# Mutating a helical minibinder against an archaeal TRAM domain

The starting design was a 90-residue minibinder that laid its fourth and fifth helices against the strands and loops of an archaeal TRAM domain-containing protein.

Target: MWTEQHRDPEPEPPVTEGEHRTVDITDIGDQDDGIARVERGYVVIVSNTELNERVKIEIIDVTPTVVFGDVIEREECYQ

Starting design: SPKAILAALAEMLVEDVEETAELMKEMLEELDEGEVKEAGEEFAEFLKENPEARDLFMDLVVELLKKAKDENKKKFAKFANAVTEVLEKS

Co-folded model of the target and the binder:
């Protein structure tokens, strides 16, 4: 069937382990971890970040819904 | 029962994502890894029947992870993964 459901990409996260990605921190969790979103609403958790910060991260762990990363560079970002 | 709680949470999700996340956090803290996976699969079944709740699921995941203690983040991710896998395979 040639509908949106046969779109070739498998239901995979948009990132892979070891990849570098620039994200904007949109939320801070109760444990002071930063939370960002990437394509299709995937959630990224990154320690040692601040709200509205733009950071470059290394992807450490990828699961079907949630991604964990470590900061490797920091950029400032206007709110 | 877990099923009844999950059904109520799916309905509540449409009304208040943050409150739903708090209650779901409390439920998931009491579950082990196998129970968490099963709970996610059951929650996905309720989301299939409620498109409004399904559209809010990722917002729920964000709120849930914001409330999670560090020791529970992987377990809560496992819940979210179980939900997503069912929804994508259905």

All structures and binding effects described here were computed, not measured.

In helix 4, V62 and L65 covered a hydrophobic patch around target V43, while D59 and K66 paired with target R37 and D27. In helix 5, K73 paired with target D33, and A80, N81 and T84 met the target's T63–T65 loop. Each variant was compared with the reference, the best design so far. Residues belong to the binder unless labelled as the target's.

## D to E at position 59, V to M at 62, K to E at 74

D59 had formed a salt bridge with target R37, V62 had rested on target R37 and V43, and K74 had grazed target D61 and F68. The result was a predicted loss. M62 touched target I35 instead, and neither glutamate found a steady partner, so lost packing and charge pairing may both have mattered.

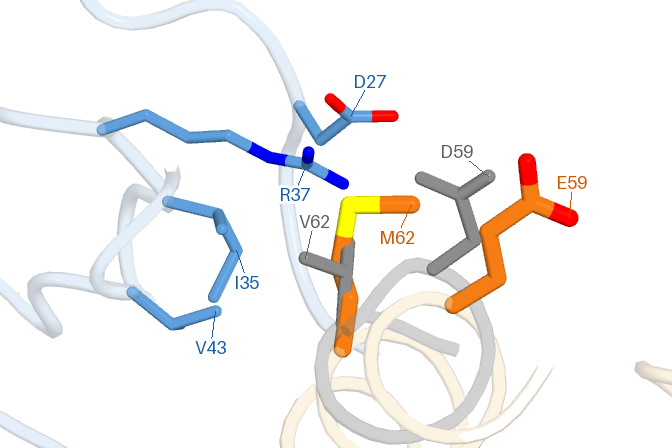
Positions 62 (V to M) and 59 (D to E) near target I35, R37 and V43, with old side chains gray, new ones orange and target residues blue. In every panel, a dashed line is a polar contact in that particular model; some don't hold up in repeat predictions, and the text doesn't count them.

## A to F at position 77, E to D at 88

A77 had sat against target V66, and E88 against target P11. This variant was less likely to bind, by the model. D88 kept its contact and F77 added target I45 and F68, but L65 lost target V43 and V66, suggesting that the ring disturbed neighbouring packing.

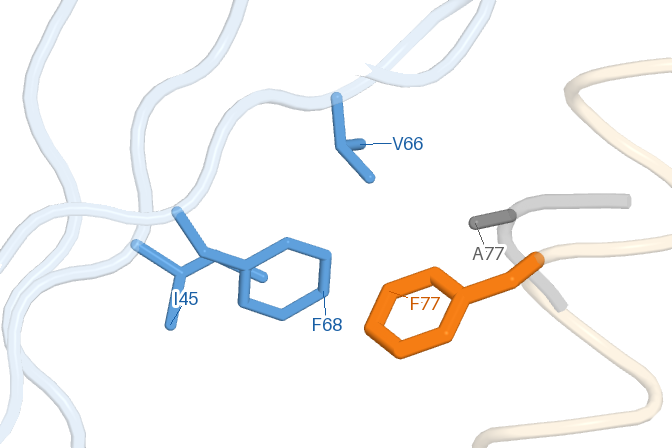
A to F at position 77, with target I45, V66 and F68.

## E to D at position 33, D to E at 55, M to Q at 58, N to D at 81

E33 and D55 had no steady contacts, M58 lay on target T65, and N81 hydrogen-bonded to target T63 and T65. The mutations were predicted to be beneficial, and this became the reference. Q58 met target G41, while D81 kept the asparagine's contacts. A carboxylate may accept those hydrogen bonds more strongly, though no mutation was isolated.

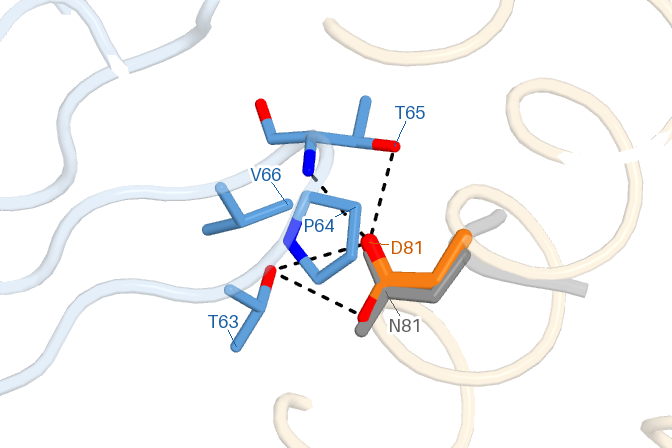
N to D at position 81, beside target T63 through V66.

## K to Y at position 66, K to E at 89

K66 had lain along target D27, I28, G29 and I35, with a salt bridge to target D27 and a backbone hydrogen bond to target D30. K89 had no steady partner. A large predicted loss followed, with no reliable docking. Tyrosine cannot supply the positive charge, a likely cause.

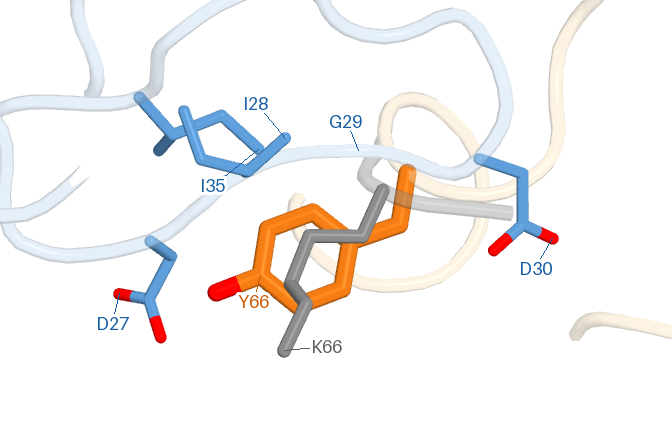
K to Y at position 66, with target D27 through D30 and I35.

## K to A at position 66, K to F at 74, A to V at 80, E to K at 85

In the reference, K66 and K74 paired with target D27 and D61, A80 contacted target T65, and E85 brushed target P64. The variant was far less likely to bind, by the model, and its placement was uncertain. Removing both lysines from this acidic surface was plausibly costly.

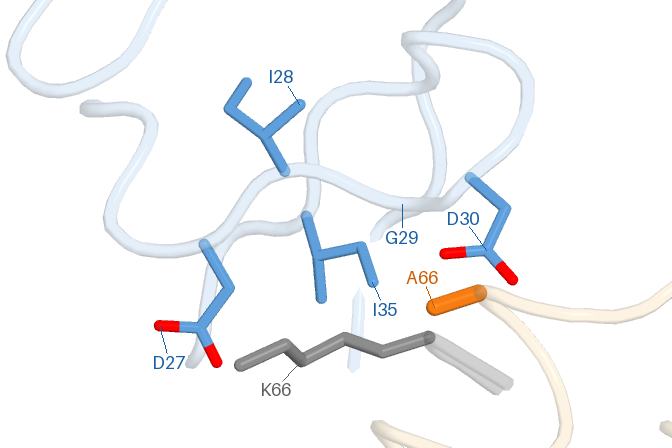
K to A at position 66, near target D27, G29 and I35.

## D to E at position 59, L to T at 65, A to S at 77

D59 had paired with target R37, L65 had covered target V43, I45 and V66, and A77 had touched target V66. These changes were predicted to be strongly deleterious. E59 kept the salt bridge and S77 added target F68, but T65 reached only target I45. Small polar side chains probably covered the hydrophobic patch poorly.

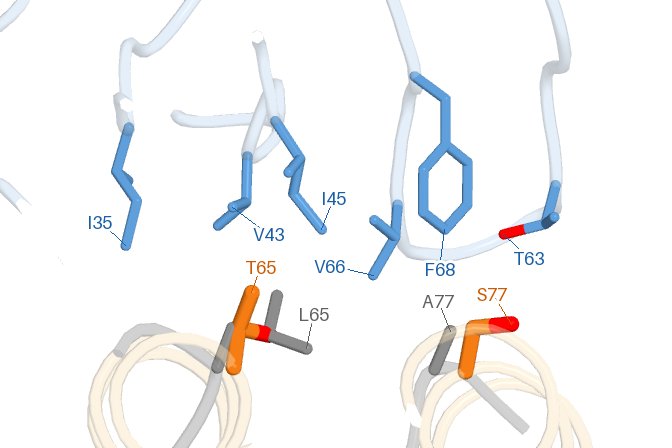
Positions 65 (L to T) and 77 (A to S), with target V43, I45, V66 and F68.

## P to S at position 2, A to P at 21, V to G at 62, K to E at 89

Only V62 had steady contacts, with target I35, R37 and V43. The model gave a predicted loss. G62 scarcely reached the target, and the bridge from D59 to target R37 disappeared. Glycine likely left a gap, and proline may have strained helix 2.

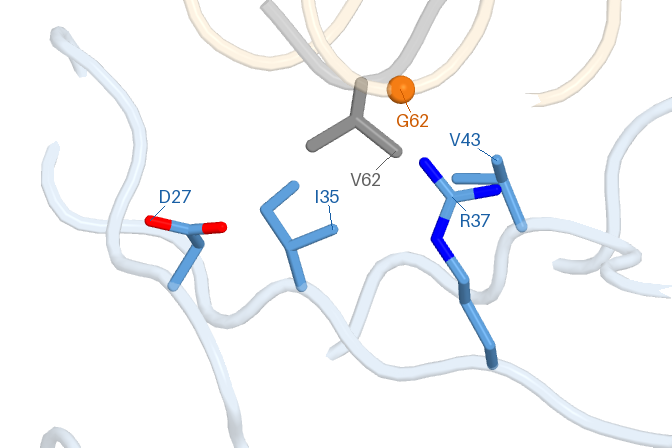
V to G at position 62, with target I35, R37 and V43.

## L to I at position 65, A to D at 80, T to I at 84, K to I at 89

L65 had covered the hydrophobic patch, A80's backbone and T84 had hydrogen-bonded to target T65, and K89 had no steady partner. The predicted loss was large, leaving no dependable structure of the complex. Isoleucine lacks threonine's hydroxyl at 84, and its branching may have fitted poorly at 65.

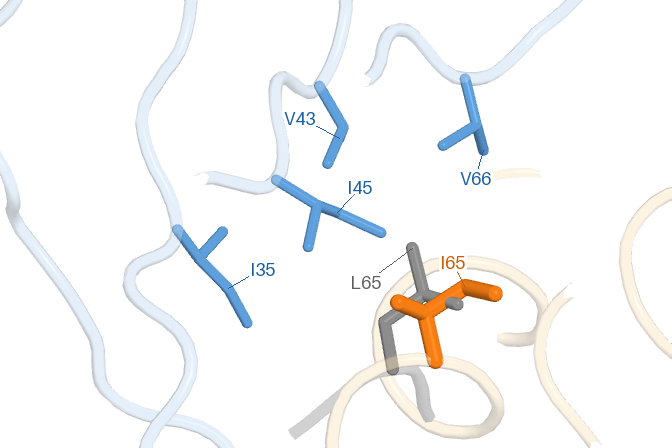
L to I at position 65, near target V43, I45 and V66.

## K to L at position 73, A to G at 77

K73 had paired with target D33 and lain on target I45, while A77 met target V66. The pair was predicted to be deleterious. L73 touched target F68 instead, and G77 hardly reached target V66. Hydrophobic contact apparently did not replace a salt bridge and a well-placed methyl group.

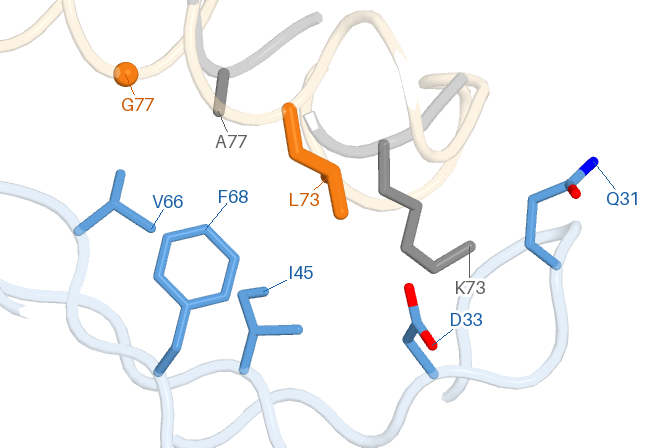
Positions 73 (K to L) and 77 (A to G), with target D33, I45, V66 and F68.

## K to L at position 66, E to I at 88, K to D at 89, S to Y at 90

K66 had bridged to target D27, while the other residues had no steady contacts. Binding became far less likely, by the model, which could not place the variant reliably. Leucine, like tyrosine and alanine, lacks lysine's charge, pointing again to that salt bridge.

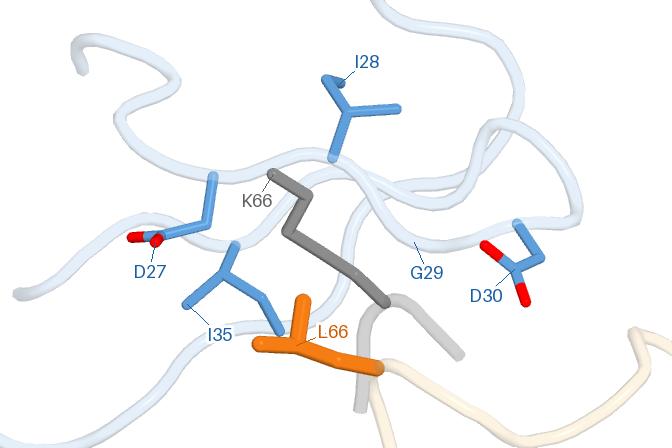
K to L at position 66, with target D27, G29 and I35.

## D to Q at position 59, L to H at 65, K to A at 73, K to Y at 89

D59 and K73 had paired with target R37 and D33, L65 had occupied the hydrophobic patch, and K89 had no steady partner. This produced a large predicted loss and no trustworthy docking. Removing those charges while putting a polar ring on the patch could explain it.

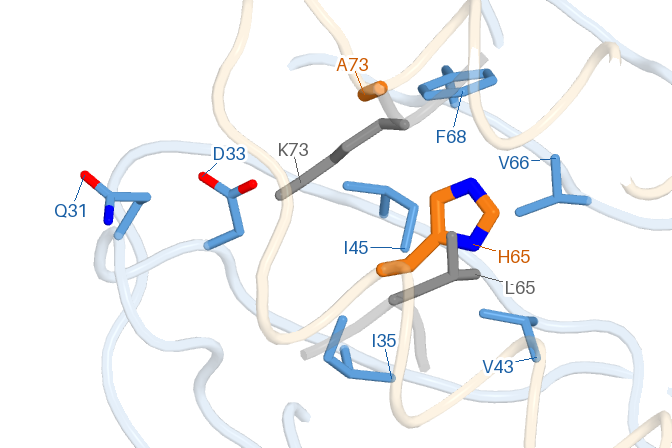
Positions 65 (L to H) and 73 (K to A), with target D33, V43, I45 and V66.

## A to P at position 68, E to T at 88

A68, in the loop between the interface helices, had grazed target Q31, and E88 had no steady contact. The mutations were predicted to be strongly deleterious, and the binding mode was unresolved. Contacts do not explain this, but proline may have distorted the turn.

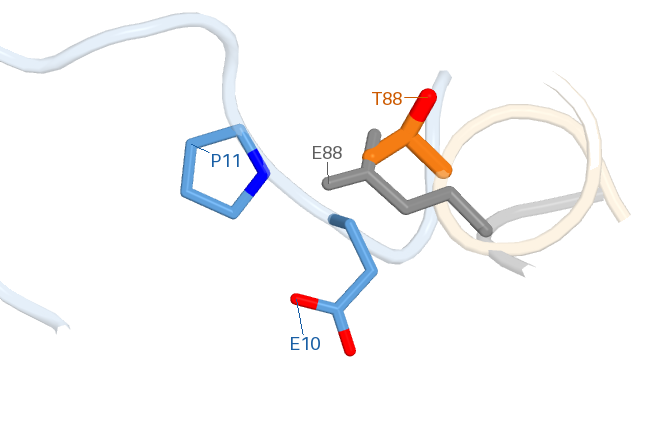
E to T at position 88, with target E10 and P11.

## D to N at position 70, A to L at 80

D70 had touched target Q31 close to the like-charged target D33, and A80 had contacted target T65. A predicted gain made this the reference. N70 added a backbone hydrogen bond to target Q31, and L80 kept alanine's contacts. Reduced repulsion or fuller packing may have helped, even though D59 and V62 lost target R37.

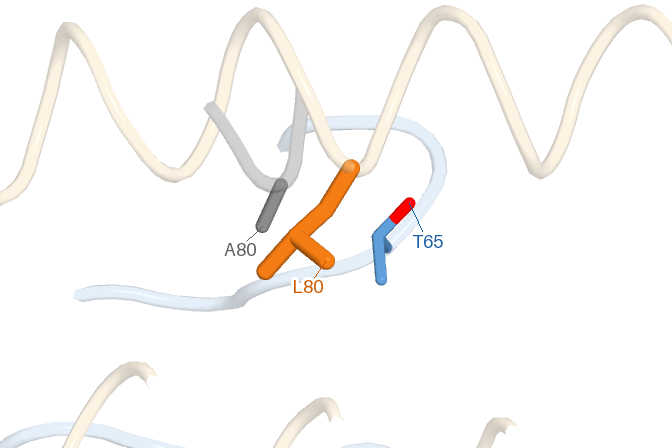
A to L at position 80, beside target T65.

## L to M at position 31, L to M at 65, E to A at 88

L31 had no steady contact. In this reference L65 touched target I45 and V66, and E88 lay against the like-charged target E12. The variant was more likely to bind, by the model, and was carried forward. M65 kept target I45, A88 met target P11, and K73 gained target F68. Relieved repulsion and methionine's flexibility were both possible reasons.

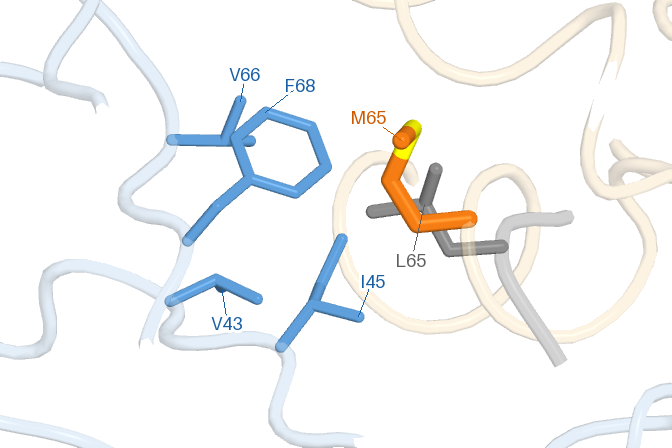
L to M at position 65, with target V43, I45, V66 and F68.

## R to P at position 54, N to K at 70, D to A at 81, A to P at 88

R54 had no steady contact, N70 and A88 touched target Q31 and P11, and D81 hydrogen-bonded to target T63 and T65. There was a large predicted loss. The binder shifted, K70 only brushed target Q31, and A81 kept just target P64. L80 and T84 also lost their hydrogen bonds, suggesting that D81 had organised this region, although the prolines could have disrupted the helices.

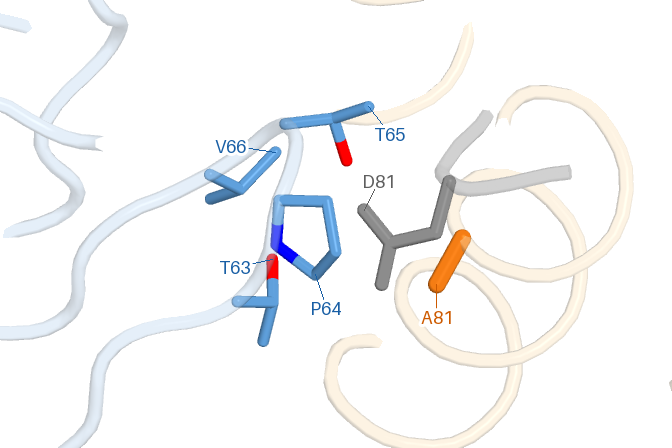
D to A at position 81, with target T63 through V66.

## A to G at position 68, A to L at 77, L to E at 80

A68 had grazed target Q31, A77 had skimmed target T63 and V66, and L80 had rested on target T65. The model found binding much less likely and gave no reliable placement. Crowding at 77, an acid at 80 or a looser turn could each have contributed.

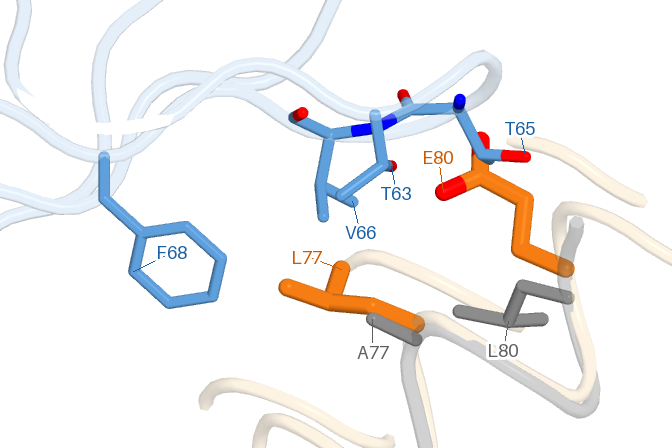
Positions 80 (L to E) and 77 (A to L), laid onto the earlier design's pose, with target T63, T65, V66 and F68.

## Q to H at position 58, V to I at 61, K to R at 74, D to L at 81

Q58 had brushed target G41 and V43, V61 had touched target V43 and T65, K74 had paired with target D61, and D81 had hydrogen-bonded to the target loop. The set was predicted to be strongly deleterious, with docking uncertain. Leucine, like alanine, cannot make aspartate's side-chain hydrogen bonds, a plausible cause.

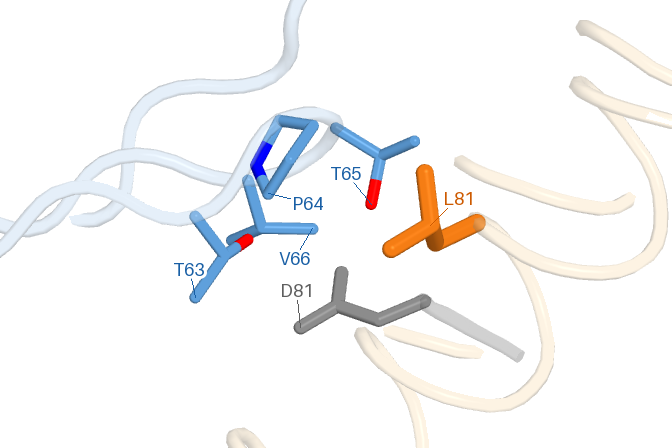
D to L at position 81, near target T63 through V66.

## R to Q at position 54, Q to D at 58, K to F at 67, A to D at 68

R54 had no steady partner, while Q58, K67 and A68 had lightly touched target G41, D30 and Q31, respectively. The outcome was a large predicted loss, without a dependable complex. Such light contacts explain little, but the added negative charge may have been repelled by the acidic target.

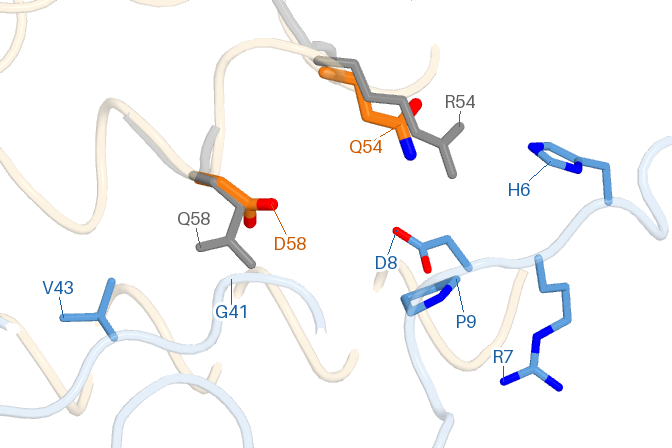
Positions 58 (Q to D) and 54 (R to Q), with target H6 through P9, G41 and V43.

## The best design and what the target favors

The best design carried M31, D33, E55, Q58, M65, N70, L80, D81 and A88. It was far more likely to bind than the start, by the model, and its predicted interface was confident.

Final design: SPKAILAALAEMLVEDVEETAELMKEMLEEMDDGEVKEAGEEFAEFLKENPEARELFQDLVVELMKKAKNENKKKFAKFLDAVTEVLAKS

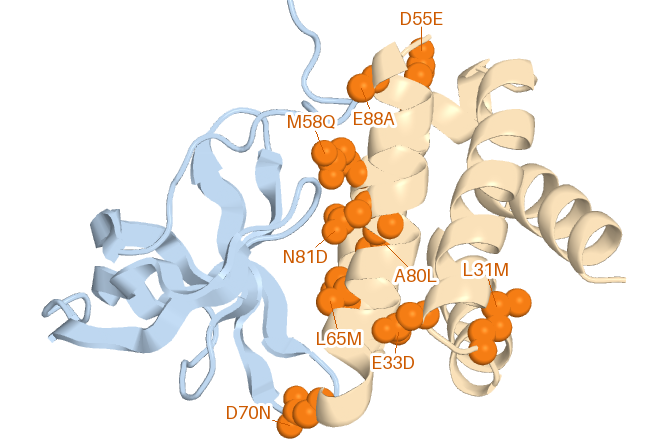
The final complex, with the target pale blue, the binder pale orange and side chains that differ from the start as orange spheres.

Because mutations came in groups, individual preferences remain inferences. The predictions favor lysines facing the target's acids: K66 for target D27 above all, K73 for target D33, and K74 for target D61. They favor hydrophobic cover of target V43 and I45, with valine at 61 and methionine or leucine at 65, along with valine at 62 and a small alanine at 77. The target's T63–T65 loop appears to want hydrogen-bonding side chains at 81 and 84, with leucine packing from 80. Neutral residues seem to suit 70 and 88, near target D33 and E12.

The predictions argue against removing those lysines, putting polar or beta-branched residues at 65, a nonpolar residue at 81 or an acid at 80, and replacing alanine at 77 or in the turn at 68.